# Shaping a minibinder for a Bacteroidales toxin

A lone cysteine sits in a loop just beyond a short hydrophobic strand in the toxin component of a Bacteroidales toxin-antitoxin system. This protein is the target, and its partner is a 66-residue minibinder. All structures here are computed, and every effect on binding is a judgment drawn from a prediction model's rating of the interface, not a measurement.

Target sequence: MLRDKEINKILESSSMIVCGYAFMWMEDGNIRIIGLNNPNHALVIRPNGEVLETNMDDVEVEIVIGYWTRNQKYMKEDS

Starting binder: SKSILERLKEEGDGEVVFVRDKEEGFLFLHVNPSFKLSPEEAKELKRELGLKNWKELIEYLQKEFN

A model of the two together, with the target as the first chain:
């Protein structure tokens, strides 16, 4: 129940979802990424991929940055 | 003649991507980035799988194609 509400809030905030990761714009122009299978873990990056804040491990960050790099065009064009 | 699900499985090298649409909520993109499902195709896939909402569709596709 609580997990379902939390996931719904994440989905409602998201502009793009890639392979289980929800990507959303922050008000400052950065991107917050939340893992839908582990929503306690998050990553904040600049649009260029610079990591600003995360509690994901390095392997997960590398994977998620890859998703952003390959797919960011879909977020920028729909905004 | 092929179902939407069969097409997705045949192209299955890649990343499943959903992008927000102002009118329909989410557009589904198969990860060969030029392949998109229209909102109508995404609704048909949801119906074909017997899923109630977009959250369930997203979760199903993440499990199937991750």
């Amino acid at each position: 129940m609580l997990r379902d509400k939390e996931i719904n809030k994440i989905l409602e905030s998201s502009s793009m979802i890639v392979c289980g990761y929800a990507f959303m714009w922050m008000e400052d122009g950065n991107i917050r990424i939340i893992g839908l299978n582990n929503p306690n873990h998050a990553l904040v990056i600049r649009p260029n991929g610079e990591v600003l804040e995360t509690n994901m491990d390095d392997v997960e960050v590398e994977i998620v940055i890859g998703y952003w790099t390959r797919n960011q065009k879909y977020m920028k064009e729909d905004s | 003649s092929k179902s939407i699900l069969e097409r997705l499985k045949e192209e299955g090298d890649g990343e499943v991507v959903f992008v927000r649409d102002k009118e329909e909520g989410f557009l589904f993109l198969h990860v060969n980035p030029s392949f998109k499902l229209s909102p109508e195709e995404a609704k048909e896939l949801k119906r074909e799988l017997g899923l109630k909402n977009w959250k369930e569709l997203i979760e199903y596709l993440q499990k199937e194609f991750n």

The starting binder has no reliably predicted position on the target. Each variant carries substitutions in the binder and is compared with the incumbent, the best design up to that point.

## 1. E15S/F18W

The predicted effect of E15S/F18W is negative. A loop glutamate becomes a small serine, and a phenylalanine in the first strand grows to tryptophan. Neither design docks convincingly, so there are no contacts to explain the decline. The starting design remains the incumbent.

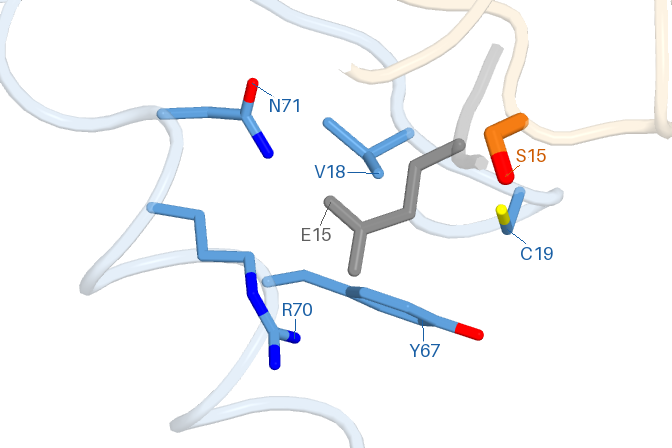
E15S near target Val18, Cys19, Tyr67, Arg70 and Asn71, with the old side chain in gray, the new one in orange and target residues in blue. These views use one predicted model apiece and draw its polar contacts as dashes; the description keeps to bonds found in a majority of the models.

## 2. V16Y

V16Y leaves the score essentially unchanged. A large aromatic ring replaces a loop valine, but the binder's placement stays uncertain, and the substitution is set aside.

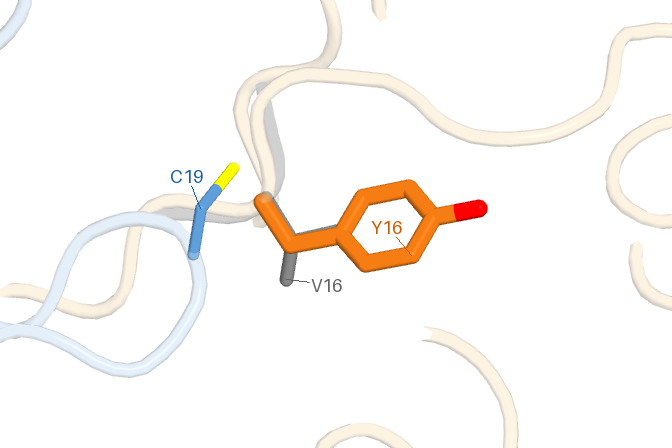
V16Y near target Cys19.

## 3. K55R

With K55R, predicted affinity is higher, and a credible complex appears. Arg55, in the binder's third helix, forms a salt bridge with target Asp4, hydrogen-bonds to that residue's backbone, and lies against Asp4, Ile7 and Leu11. Arginine keeps lysine's charge while offering more reach and a broad, flat tip, which may suit a helix face that mixes acidic and hydrophobic groups. This variant becomes the incumbent.

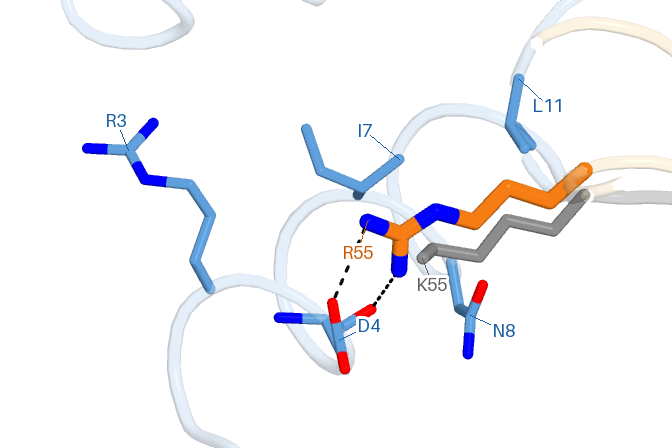
K55R beside target Arg3, Asp4, Ile7, Asn8 and Leu11.

## 4. E15K/V17T/N66G

The E15K/V17T/N66G variant is greatly inferior by the score, and the defined binding mode disappears. In the incumbent, binder Glu15 pairs with target Arg70, hydrogen-bonds to Asn71 and touches Cys19 and Tyr67. Binder Val17 rests against target Met16, Val18 and Tyr74, while binder Asn66 only grazes target Cys19. A positive charge facing arginine could be costly, as could a hydroxyl in a hydrophobic patch, but the effects cannot be separated.

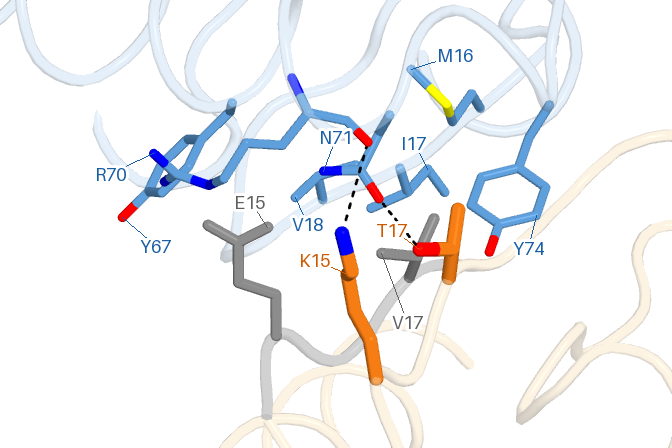
V17T and E15K with target Met16, Ile17, Val18, Tyr67, Arg70, Asn71 and Tyr74.

## 5. E24S/L27Y/H30R

E24S/L27Y/H30R has a positive predicted effect and is carried forward. On the binder's second strand, Tyr27 takes over leucine's contact with target Ile17, and Arg30 takes over histidine's with target Tyr74. Loop position 24 has no lasting contact in either form. Elsewhere, binder Glu15 gains contact with target Val18, while binder Arg20 loses hydrogen bonds to the backbone of target Leu11 and Ser14. A broader ring on Ile17 or a cation beside Tyr74 might help, though no single substitution can be credited.

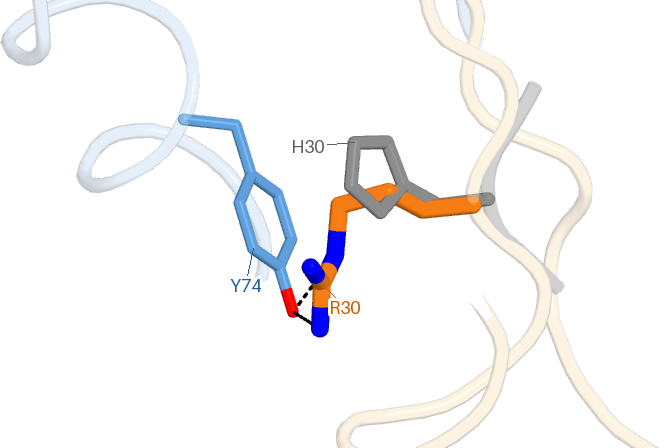
H30R beside target Tyr74.

## 6. E15I/F18W/R30F

Predicted affinity is much lower for E15I/F18W/R30F, which cannot be placed with confidence. Isoleucine cannot reproduce the polar links from binder Glu15 to target Arg70 and Asn71, and phenylalanine removes the charge beside target Tyr74. Binder Phe18 shares a backbone hydrogen bond with target Ile17; tryptophan could make that bond too, but its bulk might disturb the strand pairing. Any of the three may contribute.

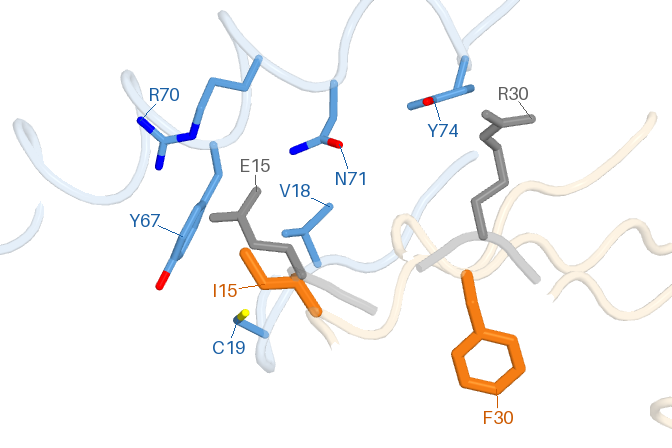
E15I and R30F with target Val18, Cys19, Tyr67, Arg70, Asn71 and Tyr74.

## 7. E15P/N32S

By the score, E15P/N32S is inferior, and its docking is uncertain. Proline gives up the salt bridge and hydrogen bond that binder Glu15 makes with target Arg70 and Asn71. Binder Asn32, on the second strand, has no persistent target contact to lose, although it could matter to the fold. The incumbent stands.

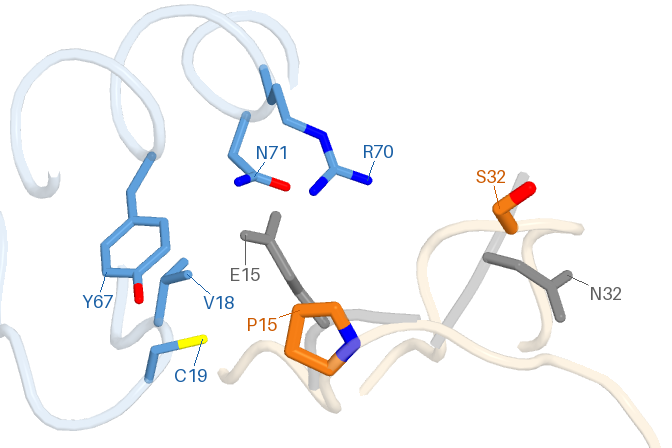
E15P and N32S, shown with target Val18, Cys19, Tyr67, Arg70 and Asn71.

## 8. V17W/D21T/R30V

The predicted effect of V17W/D21T/R30V is strongly negative, and no dependable complex remains. Tryptophan may be too large for the place where binder Val17 meets target Met16 and Val18, and valine at 30 may be too short to reach target Tyr74. Binder Asp21 only brushes target Ser79. These are possible causes, and none is tested alone here.

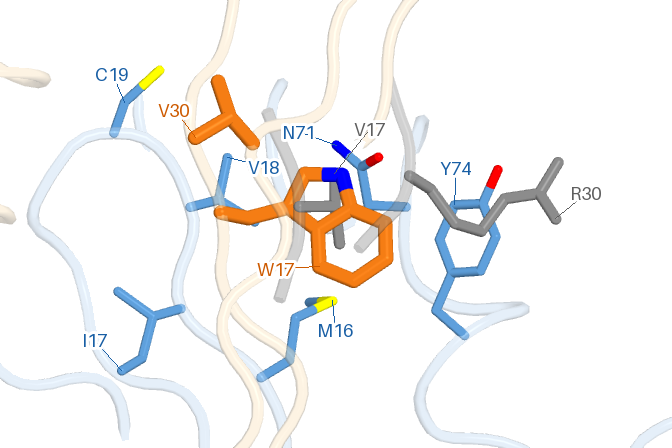
V17W and R30V with target Met16, Ile17, Val18, Cys19, Asn71 and Tyr74.

## 9. V19L/F28E/Q62E

V19L/F28E/Q62E is superior by the score and becomes the incumbent. On the first strand, binder Leu19 keeps valine's contact with target Tyr74 and also reaches Met16. In the third helix, binder Glu62 stays against target Cys19 and forms a hydrogen bond to the backbone of Gly20, which glutamine only touched. Binder position 28 gives up its contact with target Ser79. Fuller hydrophobic packing and the new bond are both plausible sources of the gain.

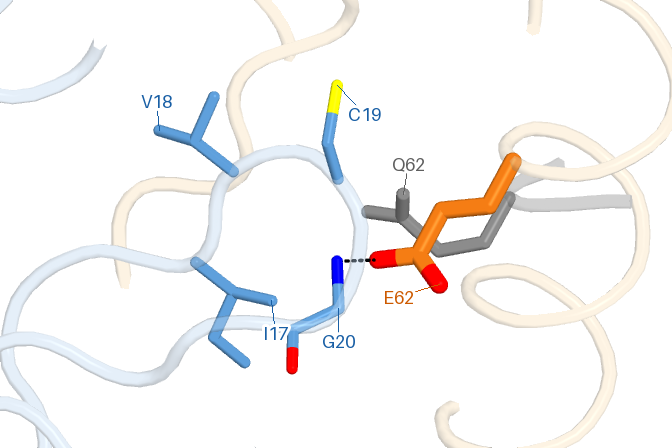
Q62E beside target Ile17, Val18, Cys19 and Gly20.

## 10. R55Q

R55Q makes no appreciable difference to predicted affinity. Glutamine loses the salt bridge with target Asp4 but still lies against Ile7 and Leu11, and binder Phe18 gains contact with target Ile17. The charge at 55 therefore seems dispensable in this setting, perhaps because the hydrophobic contacts survive. The incumbent keeps arginine.

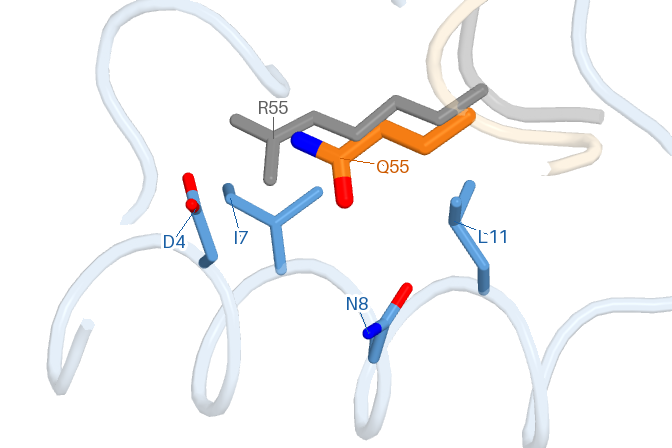
R55Q beside target Asp4, Ile7, Asn8 and Leu11.

## 11. E15P

On its own, E15P yields higher predicted affinity and is adopted. The binder loses glutamate's contact with target Tyr67 and its polar links to Arg70 and Asn71. Instead, Pro15 settles against target Cys19, and binder Phe18 gains contact with target Ile17. Proline may stiffen the loop leading into the first strand, and exposed salt bridges are often worth little. Variant 7 contains the same proline, but with N32S and in an earlier background, so either difference could account for the contrast.

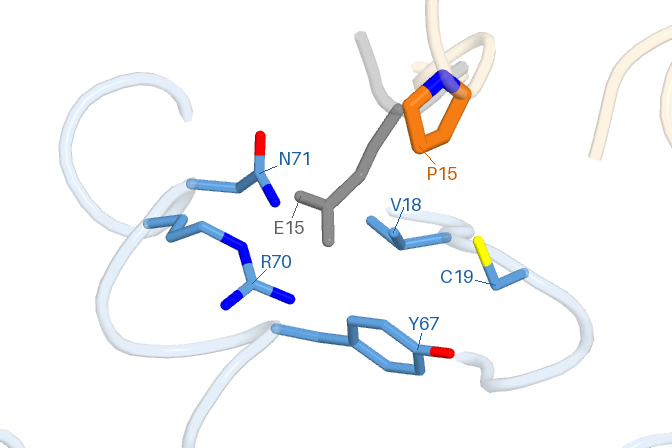
E15P with target Val18, Cys19, Tyr67, Arg70 and Asn71.

## 12. E62H

Predicted affinity is lower with E62H. Histidine still touches target Cys19 but lacks glutamate's hydrogen bonds to the backbone of Cys19 and Gly20. Binder Arg55 also loses a hydrogen bond to target Asn8, while binder Ile58 gains contact with target Leu11. A carboxylate, well suited to accepting bonds from backbone NH groups, appears the better match for this loop, and Glu62 stays.

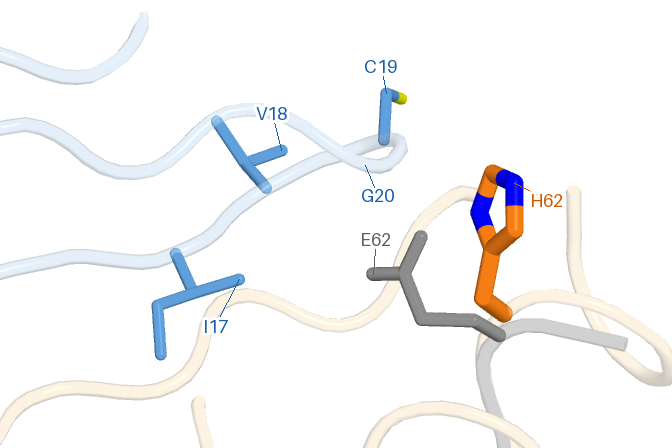
E62H beside target Ile17, Val18, Cys19 and Gly20.

## 13. Y27H

Y27H has a large negative predicted effect. Binder Tyr27 rests on target Ile17, whereas histidine holds no steady contact, and the bond from binder Arg55 to target Asn8 is lost as well. Both leucine and tyrosine reach Ile17, which suggests that this position needs more hydrophobic surface than a small, polar ring supplies.

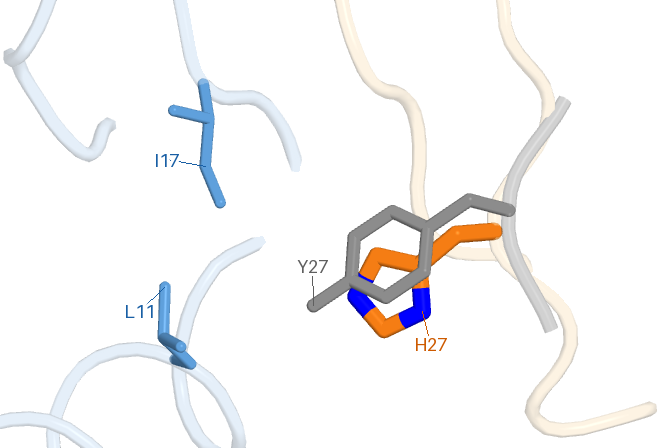
Y27H near target Leu11 and Ile17.

## 14. V17L

The V17L variant is inferior by the score. Leucine keeps contact with target Val18 but trades Met16 for Asn71 and Tyr74. Binder Tyr27 gains a hydrogen bond to the backbone of target Leu11, and binder Ile58 now touches that residue too. More contacts need not mean a better fit: compact, β-branched valine probably suits the strand and its place beside target Met16, and it is retained.

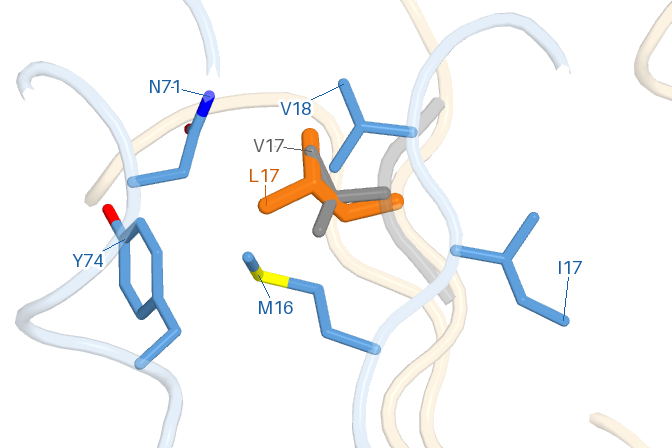
V17L among target Met16, Ile17, Val18, Asn71 and Tyr74.

## 15. R30W

With R30W, predicted affinity is far lower. Tryptophan touches target Tyr74 just as arginine does, and the only contact lost is the hydrogen bond from binder Arg55 to target Asn8. That does little to explain so large a drop. A rigid indole may fit less well than a flexible cation beside the tyrosine ring.

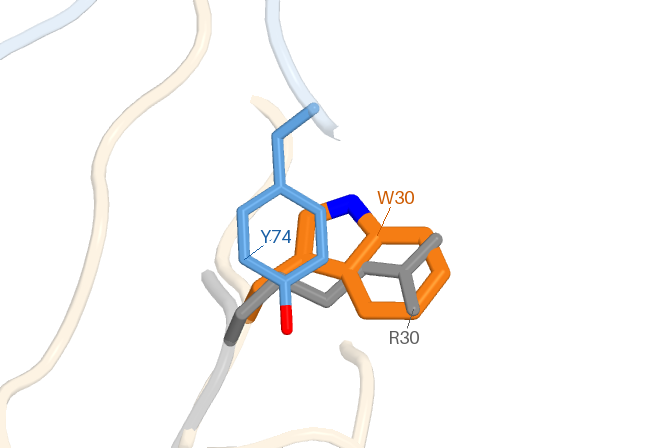
R30W beside target Tyr74.

## 16. V17A/R20K

V17A/R20K is markedly inferior by the score and loses its defined position on the target. Alanine removes much of the surface that binder Val17 presents to target Met16 and Val18. Binder Arg20 lies against target Glu12 and Ser15, hydrogen-bonding to the backbone of Glu12 and pairing backbone to backbone with Ser15. Lysine keeps the charge but has fewer ways to donate hydrogen bonds. Either substitution, or both, could be responsible.

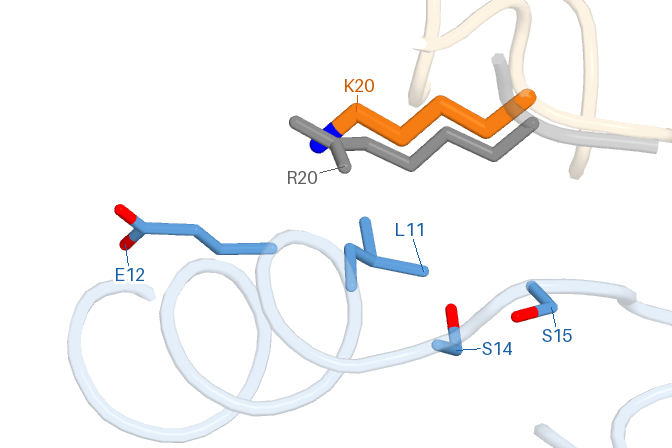
R20K near target Leu11, Glu12, Ser14 and Ser15.

## 17. R55K

The predicted effect of R55K is negative. Lysine preserves the salt bridge with target Asp4 and the contact with Ile7, but loses Leu11 and the hydrogen bonds to Asn8 and the Asp4 backbone. Binder Arg30 gains a salt bridge with target Glu77, while binder Arg20 loses its packing against target Ser15. Since neutral glutamine does about as well as arginine and also reaches Leu11, coverage of this helix face may matter more than charge. Arg55 is kept.

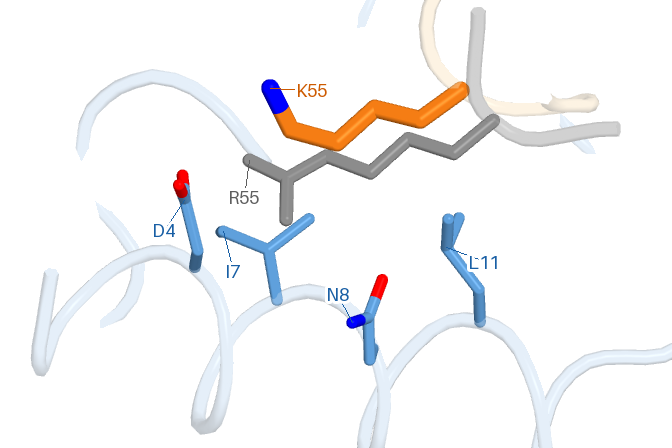
R55K beside target Asp4, Ile7, Asn8 and Leu11.

## 18. E10K/F26A

For E10K/F26A, predicted affinity is higher, and the variant replaces the incumbent. Neither position 10, in the first helix, nor position 26, on the second strand, holds a target contact before or after. The contacts thus leave the gain unexplained, though an effect on the binder's own fold or overall charge is possible.

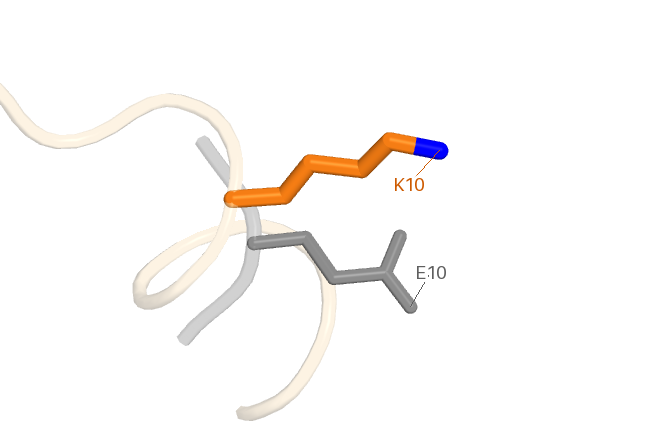
E10K, with no target residue close enough to be drawn.

## The resulting design

Variant 18 is the best overall, far superior to the start by the score and with a confidently predicted interface. It carries K55R, E24S/L27Y/H30R, V19L/F28E/Q62E, E15P and E10K/F26A.

Final binder: SKSILERLKKEGDGPVVFLRDKESGAYELRVNPSFKLSPEEAKELKRELGLKNWRELIEYLEKEFN

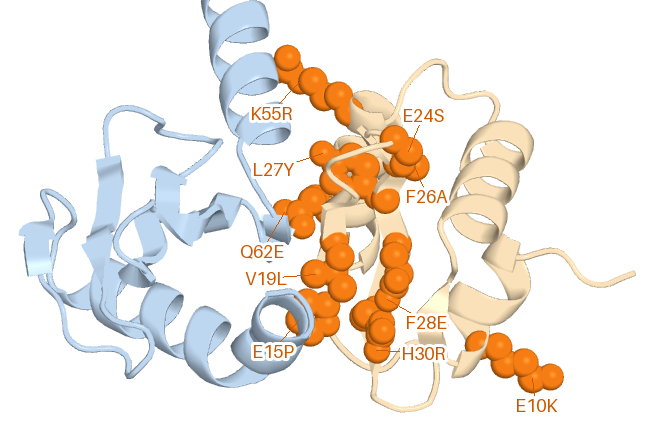
The whole final complex, with the target in pale blue, the binder in pale orange and side chains that differ from the start as orange spheres.

## What this target asks of a binder

The predictions favor a binder strand paired with the target's strand from Ser15 to Val18. Binder Phe18 and Arg20 supply the backbone hydrogen bonds, and Arg20 also reaches target Glu12. Hydrophobic side chains surround this pairing: a compact valine at binder position 17 against target Met16 and Val18, leucine at 19 against Met16 and Tyr74, and Phe18, Tyr27 and Ile58 around target Ile17.

At the target's Cys19 loop, the favored partners are proline at binder position 15 and glutamate at 62, which bonds to the backbone, with binder Asn66 alongside. Target Tyr74 is best served by arginine at 30 among the residues tried. The target helix bearing Asp4, Ile7, Asn8 and Leu11 favors a side chain at 55 that covers both hydrophobic residues, either arginine or glutamine.

Single substitutions argue most strongly against histidine at 27 and tryptophan at 30, and also against leucine at 17, lysine at 55 and histidine at 62. Tryptophan at 18, lysine at 20, and threonine, alanine or tryptophan at 17 appear only in inferior combinations, so the predictions warn against them with less certainty.